Researcher: The target is a PIN domain-containing protein from Streptomycetaceae: MRVFIETYKAIRARHRAARQAGLRSYTVVLDWTAKVLVDHDYEPEVVTVRASSPLAAEMNALLDVARAHAKATGQFGGLEGRALLLAATSHLKVLATFDGAHSPVHSDHF

The starting nanobody, numbered sequentially along its chain, is: QWQLVESGGGLVQAGGSLRLSCTASGFPARYAITGWYRQTAGNEREWVAFIPGDDSPNYADSVKGRFTISRDNAKNTVYLQMNSLKPEDTAVYYCAAIVRRGGRYRRYWGQGTPVTVSS

Modeller: All structures and binding effects here come from computation, not measurement.

Researcher: The first step edits the binder with Y31->N, R100->K and R106->Y. Should this variant bind worse than the starting design, our reference?

Modeller: Yes, it is predicted to bind worse. In the reference, Y31 in CDR1 rests against target V105 and F110, and R100 in CDR3 against target H106. Both also make backbone hydrogen bonds to the target, while R106 in CDR3 only grazes target E43. The variant has no reliable modelled placement, and none of the edits can be blamed individually.

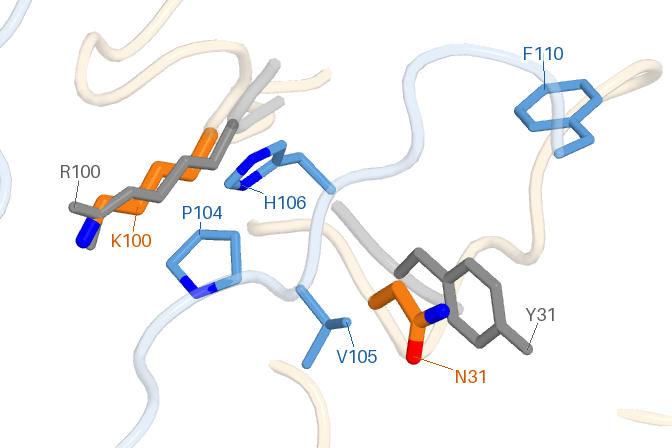
Y31->N and R100->K near target P104, V105, H106 and F110, with old side chains gray, new ones orange and target residues blue. The close-ups each come from a single predicted structure, whose polar contacts are dashed; the text goes by what most predictions agree on, which may be fewer bonds.

Researcher: Would ordering P28->T be expected to give me a better binder?

Modeller: No, a worse one is predicted. P28 in CDR1 lies against target F110, and where threonine would sit is uncertain. Proline offers a nonpolar ring and restrains the loop, and either property might matter.

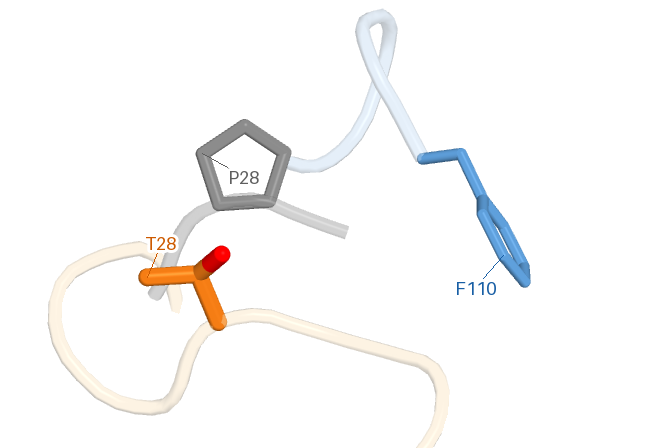
P28->T beside target F110.

Researcher: Is F50->T modelled as a poorer binder than the reference?

Modeller: Yes, a poorer one. F50 in CDR2 meets target L95 and F98, a hydrophobic patch on a strand. Threonine is probably too small and polar to cover it, though the variant's binding geometry is unresolved.

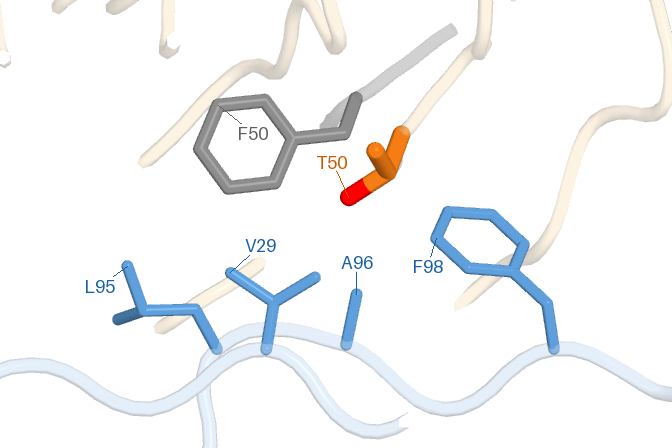
F50->T with target V29, L95, A96 and F98.

Researcher: Does F50->W weaken or strengthen predicted binding?

Modeller: It weakens it. Tryptophan remains aromatic, but its larger ring may not fit where phenylalanine meets target L95 and F98. There is no dependable structure to check that against.

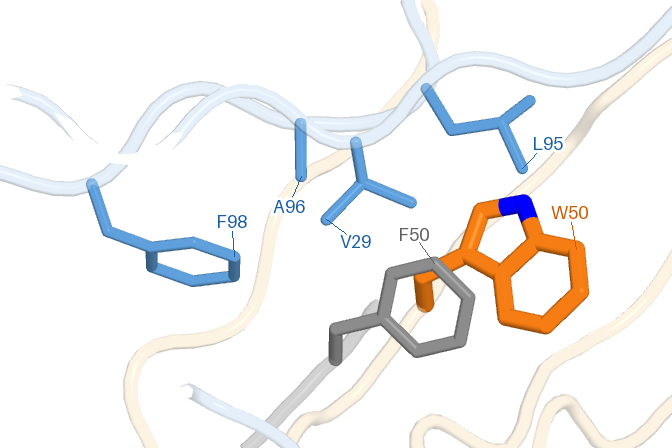
F50->W with target V29, L95, A96 and F98.

Researcher: Do F27->M, P28->M and R101->S together undermine what the reference does well?

Modeller: Yes, they are predicted to undermine it. F27 and P28 in CDR1 and R101 in CDR3 all touch target F110, and R101 also hydrogen-bonds to its backbone. Replacing them may dismantle that cluster, but the new contacts cannot be read with confidence. The starting design remains the reference.

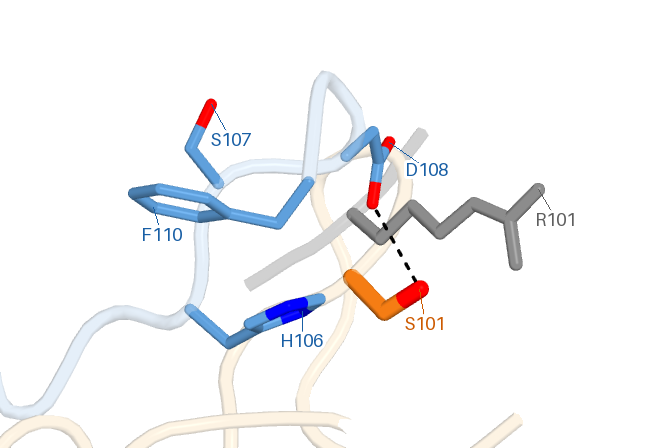
R101->S near target H106, S107, D108 and F110.

Researcher: To decide what to keep, should I expect P52->L, R100->Q and Y105->M to bind worse than the reference?

Modeller: No, this variant is predicted to bind better, and it becomes the reference with all three edits. L52 in CDR2 keeps proline's contacts with target F98 and H102. Q100 still touches target H106 and pairs with the backbone of S107, adding contact with P104 and further hydrogen bonding to S107. M105 in CDR3 retains target V46 and P104, but gives up tyrosine's contact with E45 and its hydrogen bond to the V46 backbone.

Binder D54, R101 and G102 also lose hydrogen bonds, to target H102, F110 and H106 respectively. A better nonpolar fit might outweigh these losses, but no single edit can take the credit.

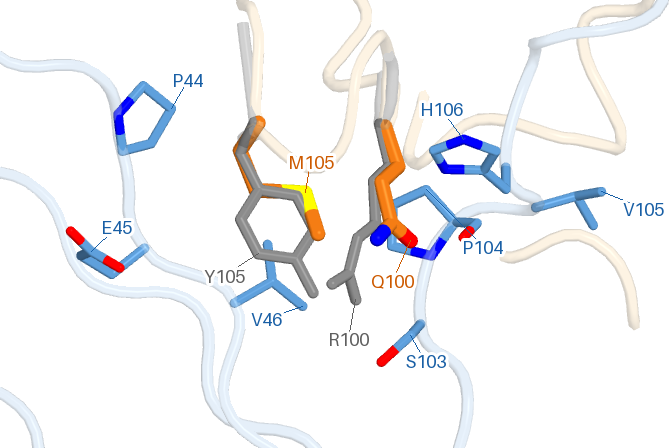
Y105->M and R100->Q among target P44, E45, V46, P104 and H106.

Researcher: On this new reference, would ordering F50->W give me a better predicted binder?

Modeller: No, a far worse one. F50 now reaches target V29 as well as L95 and F98, while the tryptophan variant again finds no convincing placement. Since both a smaller and a larger replacement fare badly, the patch seems to suit phenylalanine's size and shape.

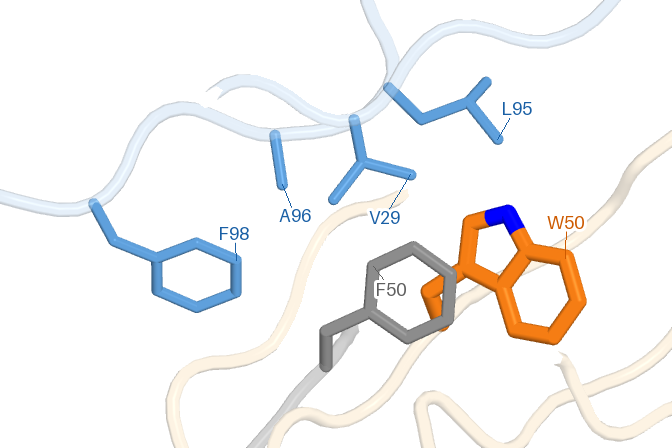
F50->W beside target V29, L95, A96 and F98.

Researcher: Is the variant with F27->W, Y31->M and R107->L expected to be a poorer binder?

Modeller: Yes, far poorer. W27 and M31 both lose target F110, although M31 keeps its contact and backbone hydrogen bond with target V105. L107 in CDR3 still touches target P44, but loses arginine's salt bridge with target D31 and the backbone hydrogen bond with E43. Binder F50 also leaves target V29 and L95. New contacts, such as binder I98 with target V29, apparently do not compensate. The lost charge pair may contribute, but this step does not isolate it.

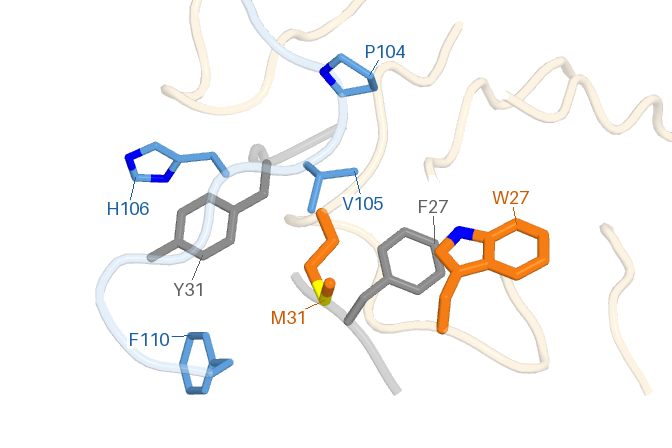
Y31->M and F27->W near target P104, V105, H106 and F110.

Researcher: Does D54->L weaken or strengthen modelled binding?

Modeller: It weakens it. D54 in CDR2 sits against target H102, whereas leucine finds no lasting partner. Binder D55 takes up H102 with a hydrogen bond, but binder W2, W47 and F50 lose target F110, A96 and V29 respectively. A small polar residue may suit the histidine's surroundings better.

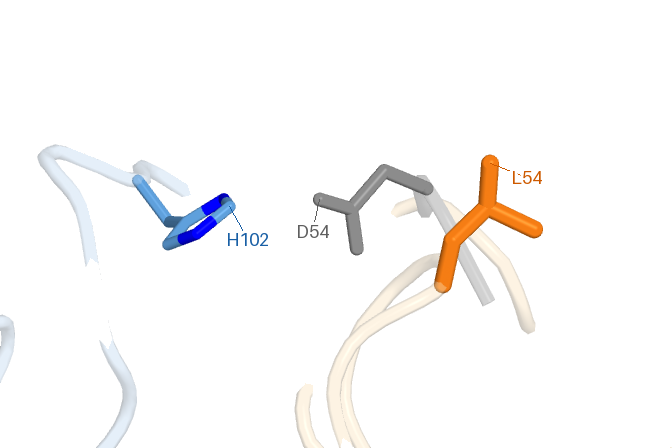
D54->L beside target H102.

Researcher: Do G26->I, F27->W and S56->A undermine the reference?

Modeller: Yes, severely, according to the prediction. W27 keeps the contact with target F110, while position 26 in CDR1 still only brushes F110 and position 56 in CDR2 only brushes target F98. Elsewhere, binder W2, W47 and F50 lose the same contacts as in the previous step, and binder Y37 and D55 gain hydrogen bonds to target D31 and H102. These shifts do not clearly explain so large a drop.

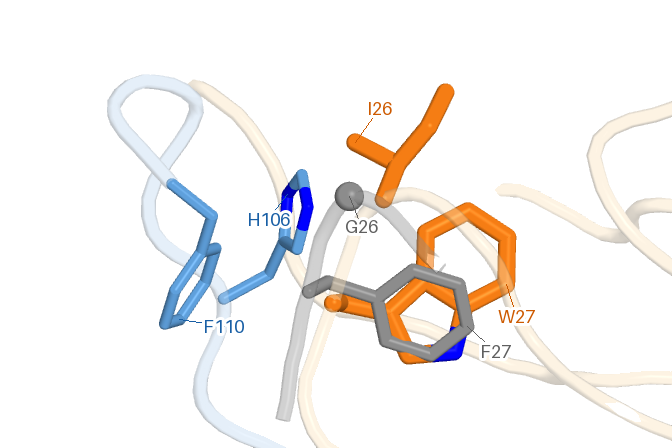
F27->W and G26->I near target H106 and F110.

Researcher: Should I98->R bind worse than the reference?

Modeller: Yes, it is predicted to be far worse. I98 in CDR3 rests on the nonpolar ring of target P44. A long, charged side chain may be hard to accommodate there, although the variant's own arrangement is too uncertain to show this.

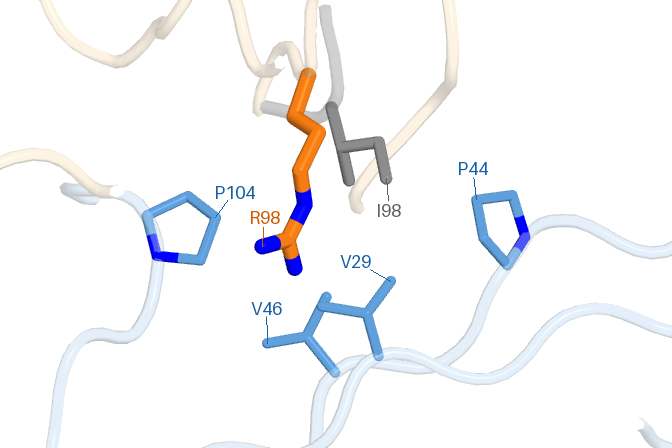
I98->R, laid onto the earlier design's pose, with target V29, P44, V46 and P104.

Researcher: Would ordering S56->N improve on the predicted binding I have now?

Modeller: No, it is expected to bind worse. Serine hardly reaches target F98, while asparagine settles against it and hydrogen-bonds to target H102 and the D99 backbone. Binder L52 gains target T27, and binder F50 loses target V29. The contacts do not explain the result well: extra hydrogen bonds need not make a better design.

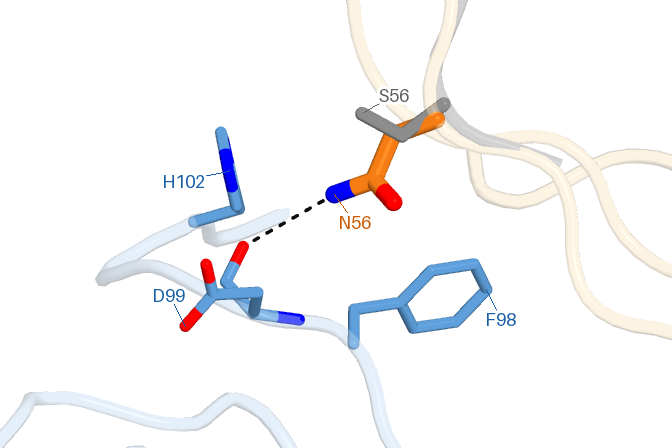
S56->N with target F98, D99 and H102.

Researcher: Is I98->W computed to be a poorer binder?

Modeller: Yes, much poorer. Isoleucine's contact with target P44 gives way to a complex with no trustworthy geometry. Tryptophan and arginine differ in chemistry but are both large, which suggests that space here is limited.

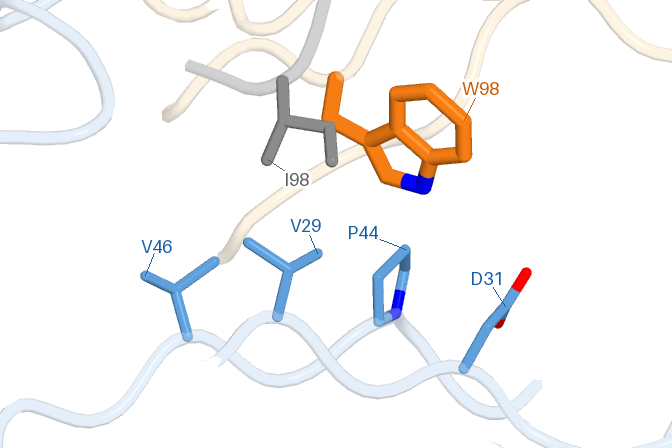
I98->W near target V29, D31, P44 and V46.

Researcher: Does Y31->D weaken or strengthen predicted binding?

Modeller: It strengthens it, and the edit is carried into the reference. Aspartate keeps the backbone hydrogen bond with target V105. It trades tyrosine's packing against target V105 and F110 for contact and a hydrogen bond with H106. Binder W2 moves from target F110 to H106, and binder V99 gains target V105 and H106, while binder P28 and Q100 lose their packing against target F110 and P104. A short hydrogen-bond acceptor plausibly suits the histidine and helps this region gather around it.

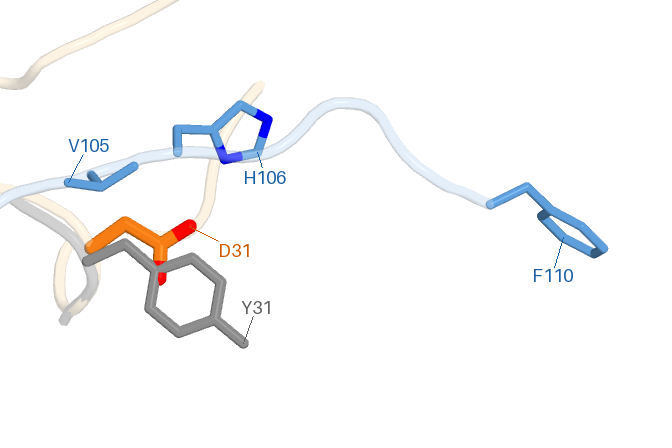
Y31->D with target V105, H106 and F110.

Researcher: Does D31->G in the binder undermine what this reference does well?

Modeller: Yes, the predicted loss is large. Glycine preserves the backbone hydrogen bond with target V105 but loses the interactions with H106, and binder R101 loses its salt bridge with target D108. Backbone pairing alone seems insufficient, and glycine may also loosen the loop.

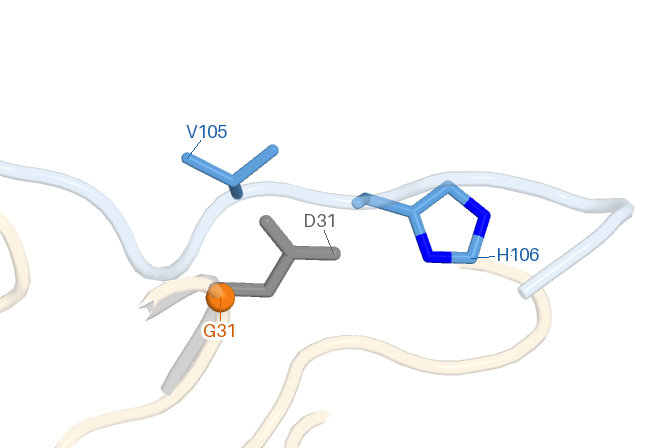
Binder D31->G beside target V105 and H106.

Researcher: Should R107->K bind worse than the reference?

Modeller: Yes, it is predicted to bind far worse. Lysine keeps the salt bridge with target D31 and the contact with P44, but the backbone hydrogen bond with target E43 disappears, and binder F50 loses target V29. Positive charge alone appears not to be enough. Arginine's broader hydrogen-bonding group may matter, which would also fit the earlier variant containing leucine here.

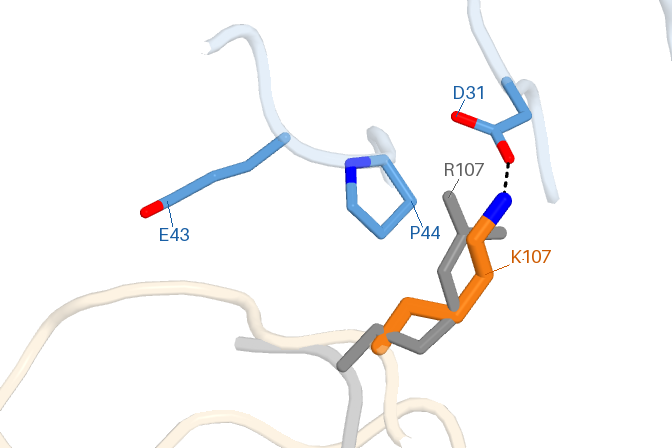
R107->K with target D31, E43 and P44.

Researcher: Would ordering D54->A, R101->Y and R106->K together be expected to give me a better binder?

Modeller: No, a far worse one is predicted. A54 loses aspartate's marginal contact with target H102. Y101 leans on target H106 in place of arginine's salt bridge with D108, while K106 preserves the salt bridge with target E43. Binder I33 gains target F98, and binder F50 again loses V29. Losing the D108 pairing is a plausible cause, but the edits are not separated.

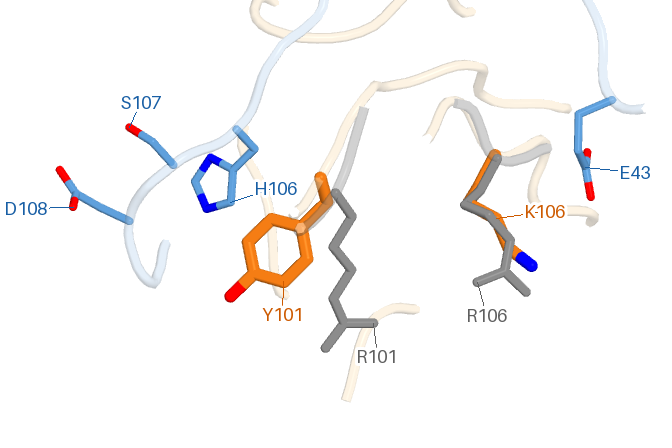
R101->Y and R106->K near target E43, H106, S107 and D108.

Researcher: Which design comes out best overall?

Modeller: The one carrying Y31->D, P52->L, R100->Q and Y105->M. It is predicted to bind far better than the start, with moderate confidence in its modelled interface.

Its sequence is: QWQLVESGGGLVQAGGSLRLSCTASGFPARDAITGWYRQTAGNEREWVAFILGDDSPNYADSVKGRFTISRDNAKNTVYLQMNSLKPEDTAVYYCAAIVQRGGRMRRYWGQGTPVTVSS

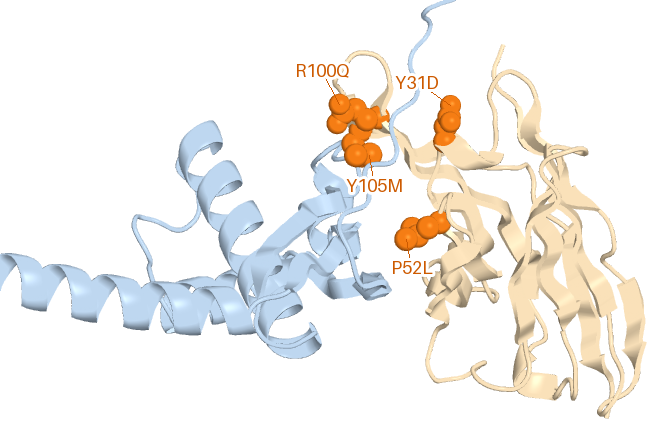
The whole final complex, with the target pale blue, the binder pale orange and side chains that differ from the start as orange spheres.

Researcher: What does this target want from a binder?

Modeller: The predictions favor well-fitted nonpolar side chains at its hydrophobic patches: binder F50 against target V29, L95, A96 and F98, and binder I98 against target P44. Framework Y37 and W47 help cover target L95, binder L52 and N58 meet target F98, and binder I33 and M105 cover target V46 and P104. The evidence supports L52, Q100 and M105 only as a set.

They also favor specific polar partners. Binder D31 supplies a short acceptor for target H106, and both it and Q100 pair with that loop's backbone. Binder R107 engages target D31 and E43. Binder R101 and R106 form salt bridges with target D108 and E43, though neither is edited alone.

The predictions argue against threonine or tryptophan at binder position 50, bulky residues at 98, glycine at 31, threonine at 28, leucine at 54 and asparagine at 56. At 107 they favor keeping arginine, since even lysine with its salt bridge intact is a poor substitute.